# Variants of a minibinder against a Mesorhizobium DUF982 protein

The target is a DUF982 domain-containing protein from an unclassified Mesorhizobium.

Target sequence: MALHWFNPPVPVRTERPGIIRNVNNAEKAGEELMKWTKRGPCWDLAVRVCMAVIFDEMGAEEARKAFLAAAKEEGTLLPPNGK

Starting binder sequence: NSPMVRKLKRILTFFLQYLEWLRAANGGTPDLDEVIRLTEEAIASDSEDINAEVIEKFKVFMAKQ

Predicted complex (target, then binder):
Amino acid sequence: MALHWFNPPVPVRTERPGIIRNVNNAEKAGEELMKWTKRGPCWDLAVRVCMAVIFDEMGAEEARKAFLAAAKEEGTLLPPNGK
Amino acid sequence: NSPMVRKLKRILTFFLQYLEWLRAANGGTPDLDEVIRLTEEAIASDSEDINAEVIEKFKVFMAKQ
Repeated sequence: MALHWFNPPVPVRTERPGIIRNVNNAEKAGEELMKWTKRGPCWDLAVRVCMAVIFDEMGAEEARKAFLAAAKEEGTLLPPNGK
Repeated sequence: NSPMVRKLKRILTFFLQYLEWLRAANGGTPDLDEVIRLTEEAIASDSEDINAEVIEKFKVFMAKQ
């Protein structure tokens, strides 16, 4: 049974400060999305795309892009500046 | 409790949480209430066949959204 892998993984902040989660597949992305609070249009699209990927109807790259946009919307995407 | 059944239950739990959010946000409908009920029953089941059947019903429901 194969997972729908993200390459590269998407790094997000967790509920614990300073602890990072590297989200590396669509199934984990769906689980992560359900923890978030804003649940706006990027979140809704990401949930639907993750479902489509889980159903093998879309490629994992589509879920990775949608999840990245939803992480920006939630404000949990790790910034590239390193600090 | 095979790895496949555990994966299917995690997927169904994700779906259930989304359906519950939809109901809270938009109000229930007979179709939404039925899919929620089926999803809860499938999660409680160890049957791979029941889990797969309910995933398909969820897929059909989502296509109508």

All structures and binding outcomes are computational predictions rather than measurements.

## Q17D/F58V

Q17D/F58V is predicted to boost binding greatly over the starting design. On binder helix 1, Asp17 keeps the contact that Gln17 makes with target Met34. On helix 3, Phe58 lies against target Met51 and Phe55, whereas the smaller Val58 only grazes them.

New contacts appear along helix 1: binder Lys7 meets target Leu3, Ile11 meets target Glu27, and Phe15 meets target Ile54. Removing the bulky ring may let this helix settle more closely, although neither change is tested alone. The variant becomes the running best.

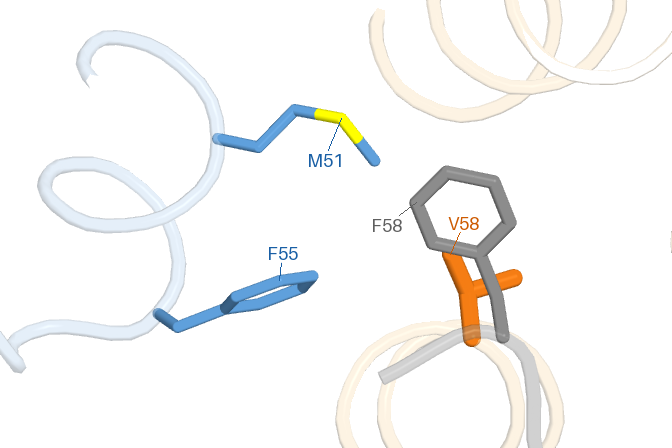
F58V beside target Met51 and Phe55, with the old side chain in gray, the new one in orange and target residues in blue. These views use one predicted model apiece and draw its polar contacts as dashes; the text goes by what most predictions agree on, which may be fewer bonds.

## L8R/L22F

L8R/L22F ranks worse than the running best and is set aside. On binder helix 1, Leu8 rests against target Met1 and Leu22 brushes target Arg48, but neither replacement keeps a stable contact. A charged arginine is plausibly a poorer partner than leucine for methionine, though the larger side chain at position 22 may also contribute.

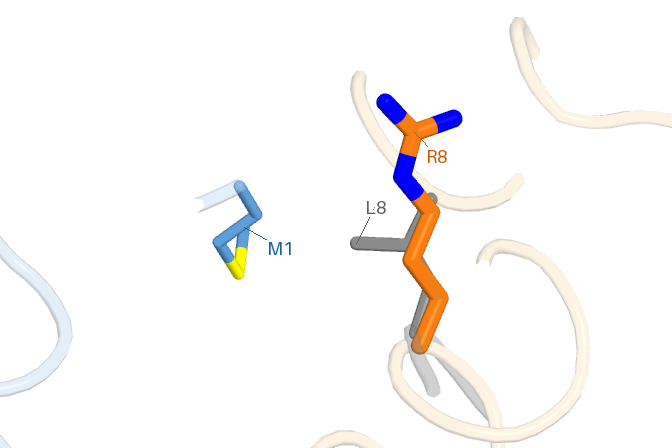
L8R shown with target Met1.

## F14Y/W21I

The F14Y/W21I variant is predicted to be strongly deleterious. Binder Phe14 sits among target Gly30, Met34, Val47, Cys50, Met51 and Ile54, a largely nonpolar pocket. Tyr14 loses target Val47 and Cys50 and picks up Glu31, suggesting that the pocket accommodates the added hydroxyl poorly.

Binder Phe15 also loses target Ile54 and Phe55, and binder Tyr18 loses target Met51. Ile21 still reaches target Arg39 and Trp43, but offers less surface than tryptophan. Either change could be costly, and neither is kept.

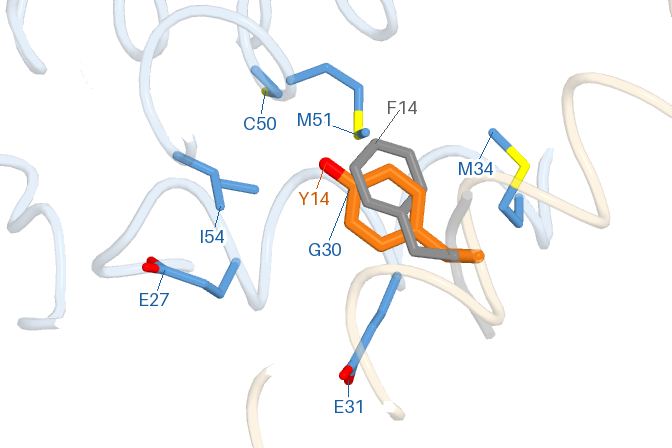
F14Y among target Glu27, Gly30, Glu31, Met34, Cys50, Met51 and Ile54.

## R10Y/W21L

With R10Y/W21L, the design ranks far worse, so the running best stands. Binder Arg10 forms a salt bridge with target Glu31, which Tyr10 exchanges for contact with target Glu27. Nearby, binder Lys7 loses target Met1 and Leu3, and Ile11 loses target Glu27.

Leu21 stays against target Arg39 and Trp43. Both variants with an aliphatic residue here fare badly, hinting that a broad ring better suits these flat side chains, but each carries another change.

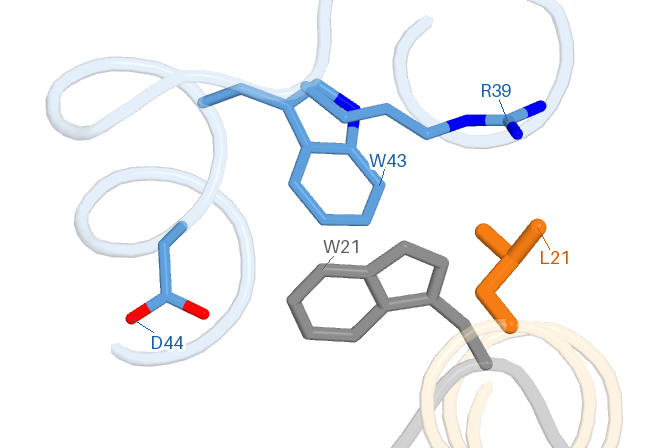
W21L near target Arg39, Trp43 and Asp44.

## F15W/D17I

F15W/D17I is predicted to diminish binding sharply and is not retained. In the running best, binder Phe15 fits against target Met51, Ile54 and Phe55, while Asp17 touches target Met34. The variant cannot be placed reliably on the target, so its contacts are unknown. Tryptophan may be too large for the space at position 15, but an effect of Ile17 cannot be excluded.

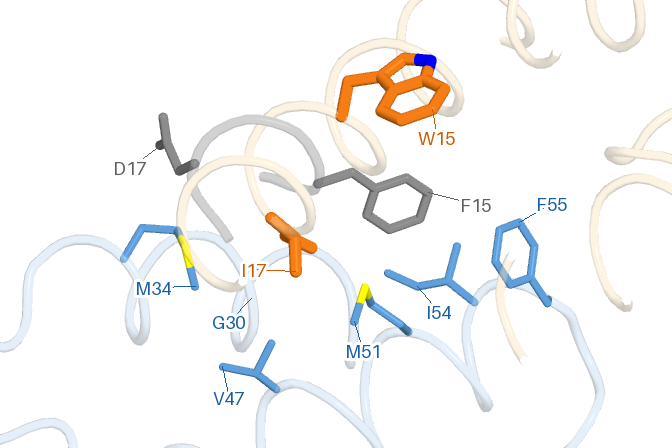
F15W/D17I with target residues including Met34, Met51, Ile54 and Phe55.

## R10K/F15M/Y18M

R10K/F15M/Y18M ranks far worse and is discarded. It alters binder Arg10, the partner of target Glu31, and removes the rings of Phe15 and Tyr18. The latter lies across target Met34, Trp43, Val47 and Met51 and hydrogen bonds to Asp44 and Arg48. No dependable binding geometry emerges for the variant. One possibility is that flexible methionines fill this surface less well than rigid aromatic rings.

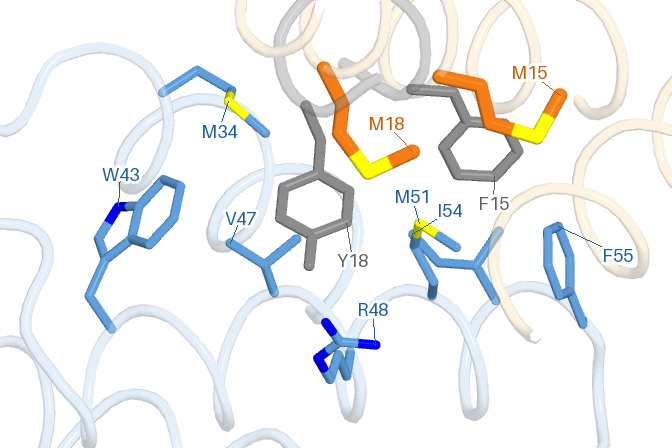
F15M/Y18M facing target Met34, Trp43, Val47, Arg48, Met51, Ile54 and Phe55.

## M4R/N51M

M4R/N51M is predicted to be neutral, leaving the running best unchanged. Near the start of binder helix 1, Arg4 gives up the contact of Met4 with target Met1. Binder position 51, on helix 3, has no lasting target contact as either asparagine or methionine. Binder Arg10 adds packing against target Glu31. The contact made by Met4 thus appears dispensable, unless its loss is offset.

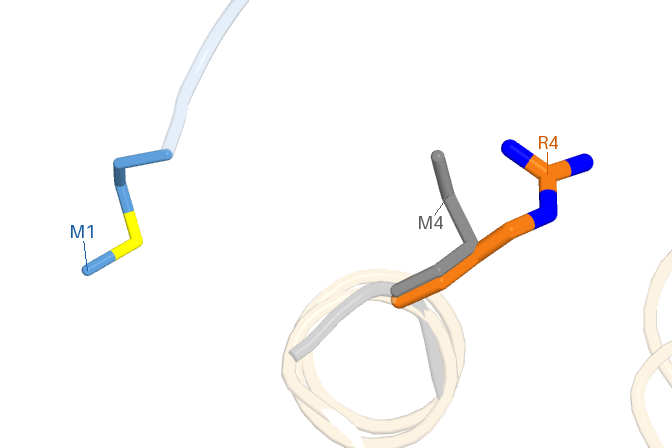
M4R alongside target Met1.

## K7T/L22E

Predicted binding diminishes with K7T/L22E, and the pair is dropped. The short binder Thr7 keeps target Leu3 but lacks the hydrogen bond from Lys7 to the backbone of target Met1. Glu22, like Leu22, only skims target Arg48 and forms no salt bridge despite its complementary charge.

Binder Tyr18 loses target Met34 and Trp43 and its hydrogen bond to Asp44. These losses may outweigh the new packing of binder Arg10 against target Lys28 and Glu31.

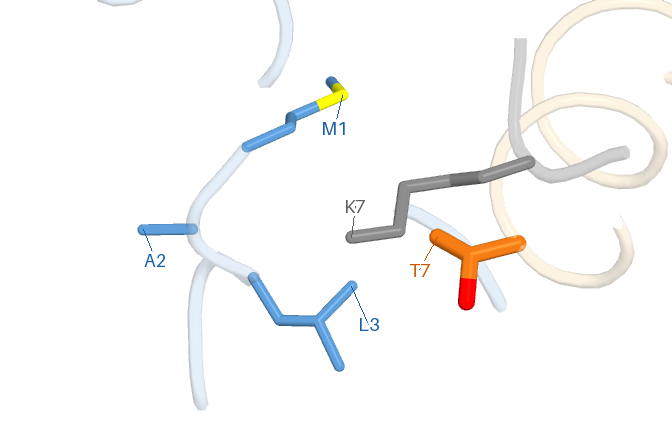
K7T next to target Met1, Ala2 and Leu3.

## L8K/L22V/M62Q

L8K/L22V/M62Q is predicted to be deleterious and is not carried forward. Binder Lys8 loses target Met1, as Arg8 does, and Val22 loses the marginal contact with target Arg48. On helix 3, Met62 spans target Met51 and Phe55, whereas the polar Gln62 reaches only the methionine.

Elsewhere, binder Tyr18 loses target Trp43 and Asp44, and Lys59 loses its packing with target Glu57. Binder Arg10 gains packing with target Glu31 but approaches the like charge of target Lys28. Reduced nonpolar coverage is a plausible cause, though no single change is isolated.

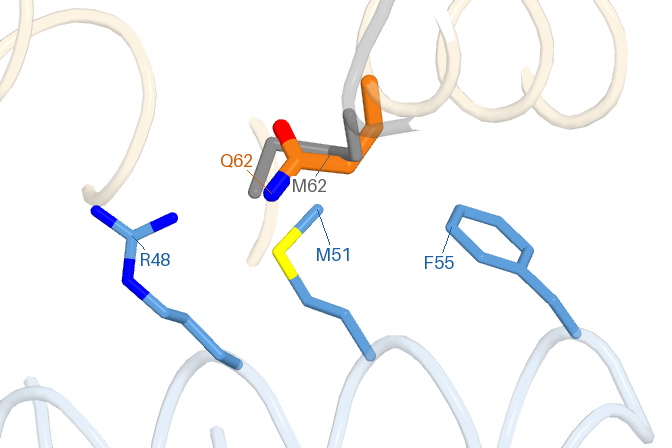
M62Q with target Arg48, Met51 and Phe55.

## K7L/Y18F

K7L/Y18F ranks better and becomes the running best. Binder Leu7 gives up the backbone hydrogen bond to target Met1 and lies against target Leu3 and Glu27. Phe18 loses the hydrogen bonds to target Asp44 and Arg48, yet keeps Met34, Trp43, Val47 and Met51 and now rests against Arg48. Binder Arg10 adds packing with target Glu31.

Nonpolar contact appears able to replace these hydrogen bonds. Such bonds often yield little net energy, because polar groups must shed water to form them.

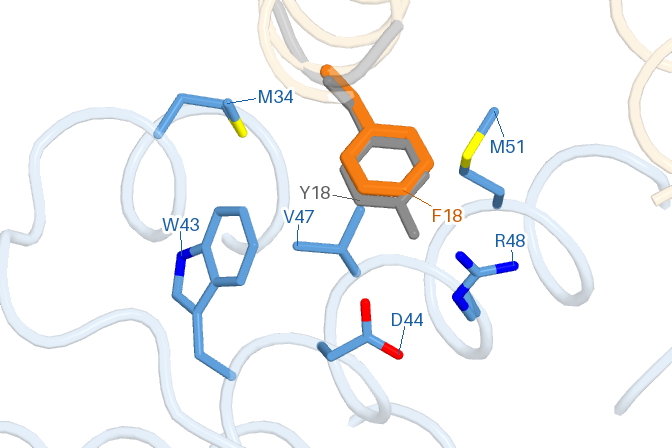
Y18F among target Met34, Trp43, Asp44, Val47, Arg48 and Met51.

## L7M/D17W/W21K

For L7M/D17W/W21K, the prediction is a large loss of binding, and the running best holds. Before the changes, binder Leu7 contacts target Leu3 and Glu27, Asp17 contacts target Met34, and Trp21 contacts target Arg39 and Trp43. The variant's placement is too uncertain to assign new contacts. Lys21 would replace an aromatic surface with a positive charge near target Arg39, and Trp17 could crowd the interface, but both explanations are tentative.

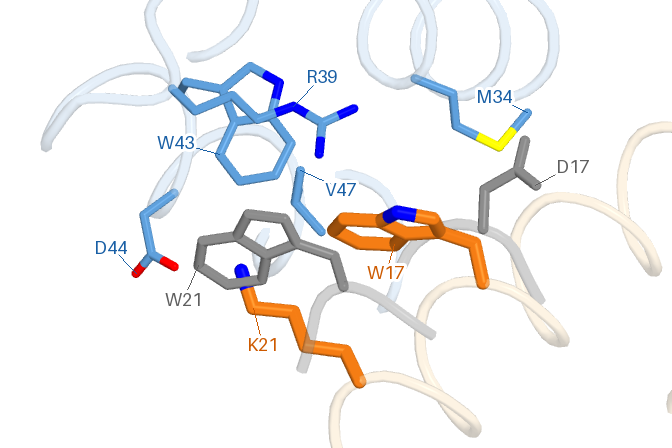
D17W/W21K near target Met34, Arg39, Trp43, Asp44 and Val47.

## F18Y/K59R

F18Y/K59R ranks about level with the running best and is not adopted. Binder Tyr18 restores the hydrogen bonds to target Asp44 and Arg48. On helix 3, Arg59 behaves like Lys59, touching target Phe55 and forming a salt bridge with Glu57. Unless the changes cancel each other, the hydroxyl at position 18 matters little and either basic residue serves at 59.

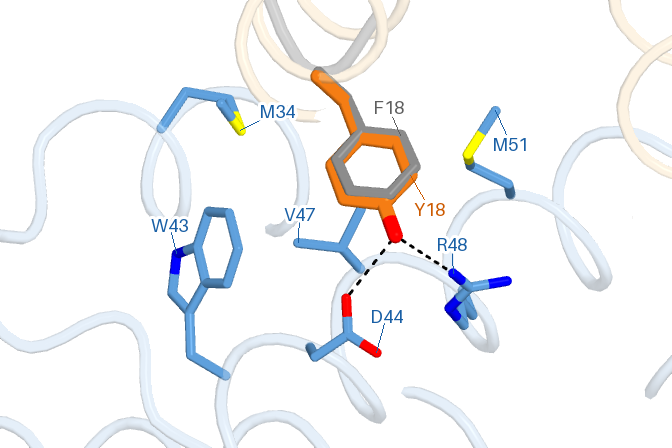
F18Y with target Met34, Trp43, Asp44, Val47, Arg48 and Met51.

## F15L/D17T/K59E

F15L/D17T/K59E is predicted to be highly deleterious and is set aside. The smaller binder Leu15 retains target Met51 and Phe55 but no longer reaches Ile54, while Thr17 keeps target Met34. Glu59 still touches target Phe55, but replaces the salt bridge to target Glu57 with a nearby like charge.

Binder Met4 also loses target Met1, and Phe18 loses target Met34 and Trp43. Repulsion and looser packing probably both contribute.

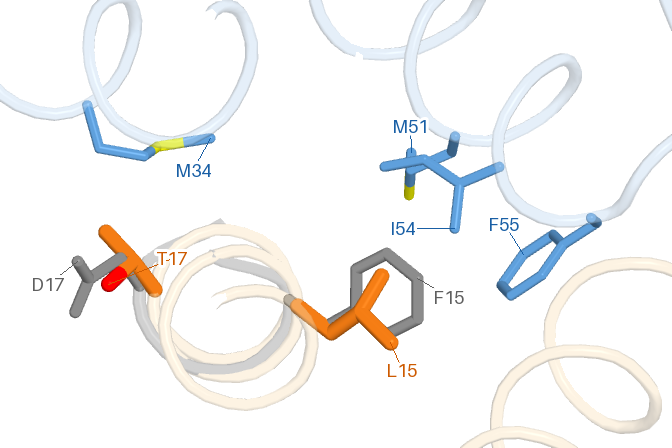
F15L/D17T beside target Met34, Met51, Ile54 and Phe55.

## M4V/F15W

The M4V/F15W pair ranks far worse and is not kept. Binder Val4 has only a faint contact with target Met1. Trp15 keeps target Met51 but trades Ile54 and Phe55 for Val47. Its neighbors shift too: binder Phe14 loses target Val47 and Cys50 while gaining Glu31, and Phe18 loses target Met51.

New contacts from binder Ile11 to target Met51 and from Val58 to target Phe55 apparently do not compensate. Since M4R/N51M is neutral and both F15W variants fare badly, an oversized ring at position 15 is the likelier cause.

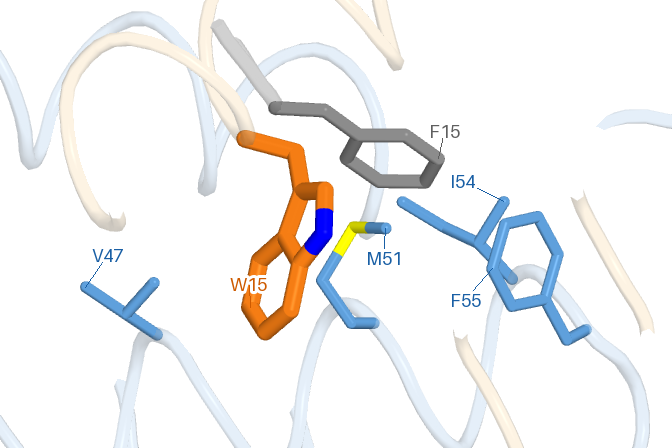
F15W with target Val47, Met51, Ile54 and Phe55.

## R10Y/I55F/K59R

R10Y/I55F/K59R is predicted to be beneficial and becomes the running best. Binder Tyr10 replaces the salt bridge to target Glu31 with a hydrogen bond and lies against target Glu27 and Glu31. On helix 3, binder Ile55 touches only target Phe55, whereas phenylalanine there also reaches target Met1 and Ile54. Arg59 preserves the salt bridge to target Glu57. Binder Val58 gains firmer contact with target Phe55, and Leu7 loses target Glu27.

Broader aromatic packing may explain the gain, although the changes are not separated. R10Y also occurs in the much poorer R10Y/W21L variant, suggesting that the loss there reflects W21L or that Tyr10 depends on its surroundings.

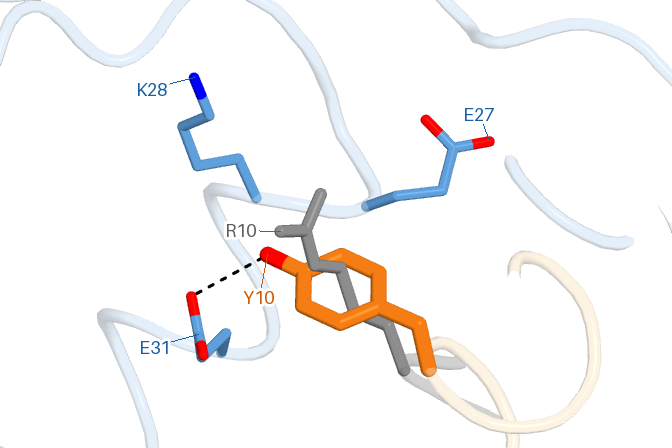
R10Y near target Glu27, Lys28 and Glu31.

## F18M/W21Y

F18M/W21Y is predicted to diminish binding, and the running best is retained. Binder Met18 keeps target Val47 and Met51 but loses Met34, Trp43 and Arg48. Tyr21 maintains contact with target Arg39 and Trp43 through a smaller ring. The narrower coverage at position 18 is the most visible explanation, though position 21 may share the cost.

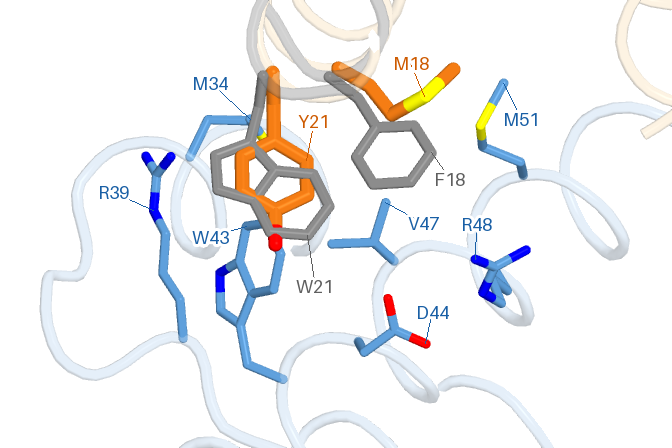
F18M/W21Y with target residues including Met34, Arg39, Trp43, Val47, Arg48 and Met51.

## K7L/R10Y/Q17D/Y18F/I55F/F58V/K59R

The best design overall combines Q17D/F58V, K7L/Y18F and R10Y/I55F/K59R. It ranks far better than the start, and its interface is predicted with confidence.

Final binder sequence: NSPMVRLLKYILTFFLDFLEWLRAANGGTPDLDEVIRLTEEAIASDSEDINAEVFEKVRVFMAKQ

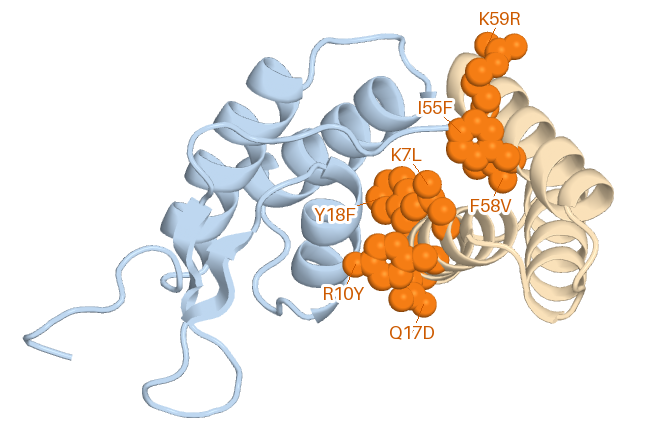
The final complex, with the target in pale blue, the binder in pale orange and side chains that differ from the start as orange spheres.

The predictions favor an aromatic face on binder helix 1. Phe14 and Phe15 cover the nonpolar patch around target Met51 and Ile54, phenylalanine or tyrosine at 18 spans target Met34, Trp43 and Val47, and Trp21 meets target Arg39 and Trp43. Nonpolar Leu7, Leu8 and Ile11 extend this face, and position 10 engages target Glu31, with tyrosine in the best combination. On helix 3, the favored set is phenylalanine at 55, a small valine at 58 (introduced together with Asp17), a positive charge at 59 facing target Glu57, and methionine at 62.

The predictions disfavor variants with tyrosine at binder position 14, a larger or nonaromatic residue at 15, methionine at 18, a replacement for Trp21, a positive charge at 8 or a negative charge at 59. Each of these preferences is inferred from changes made in combination.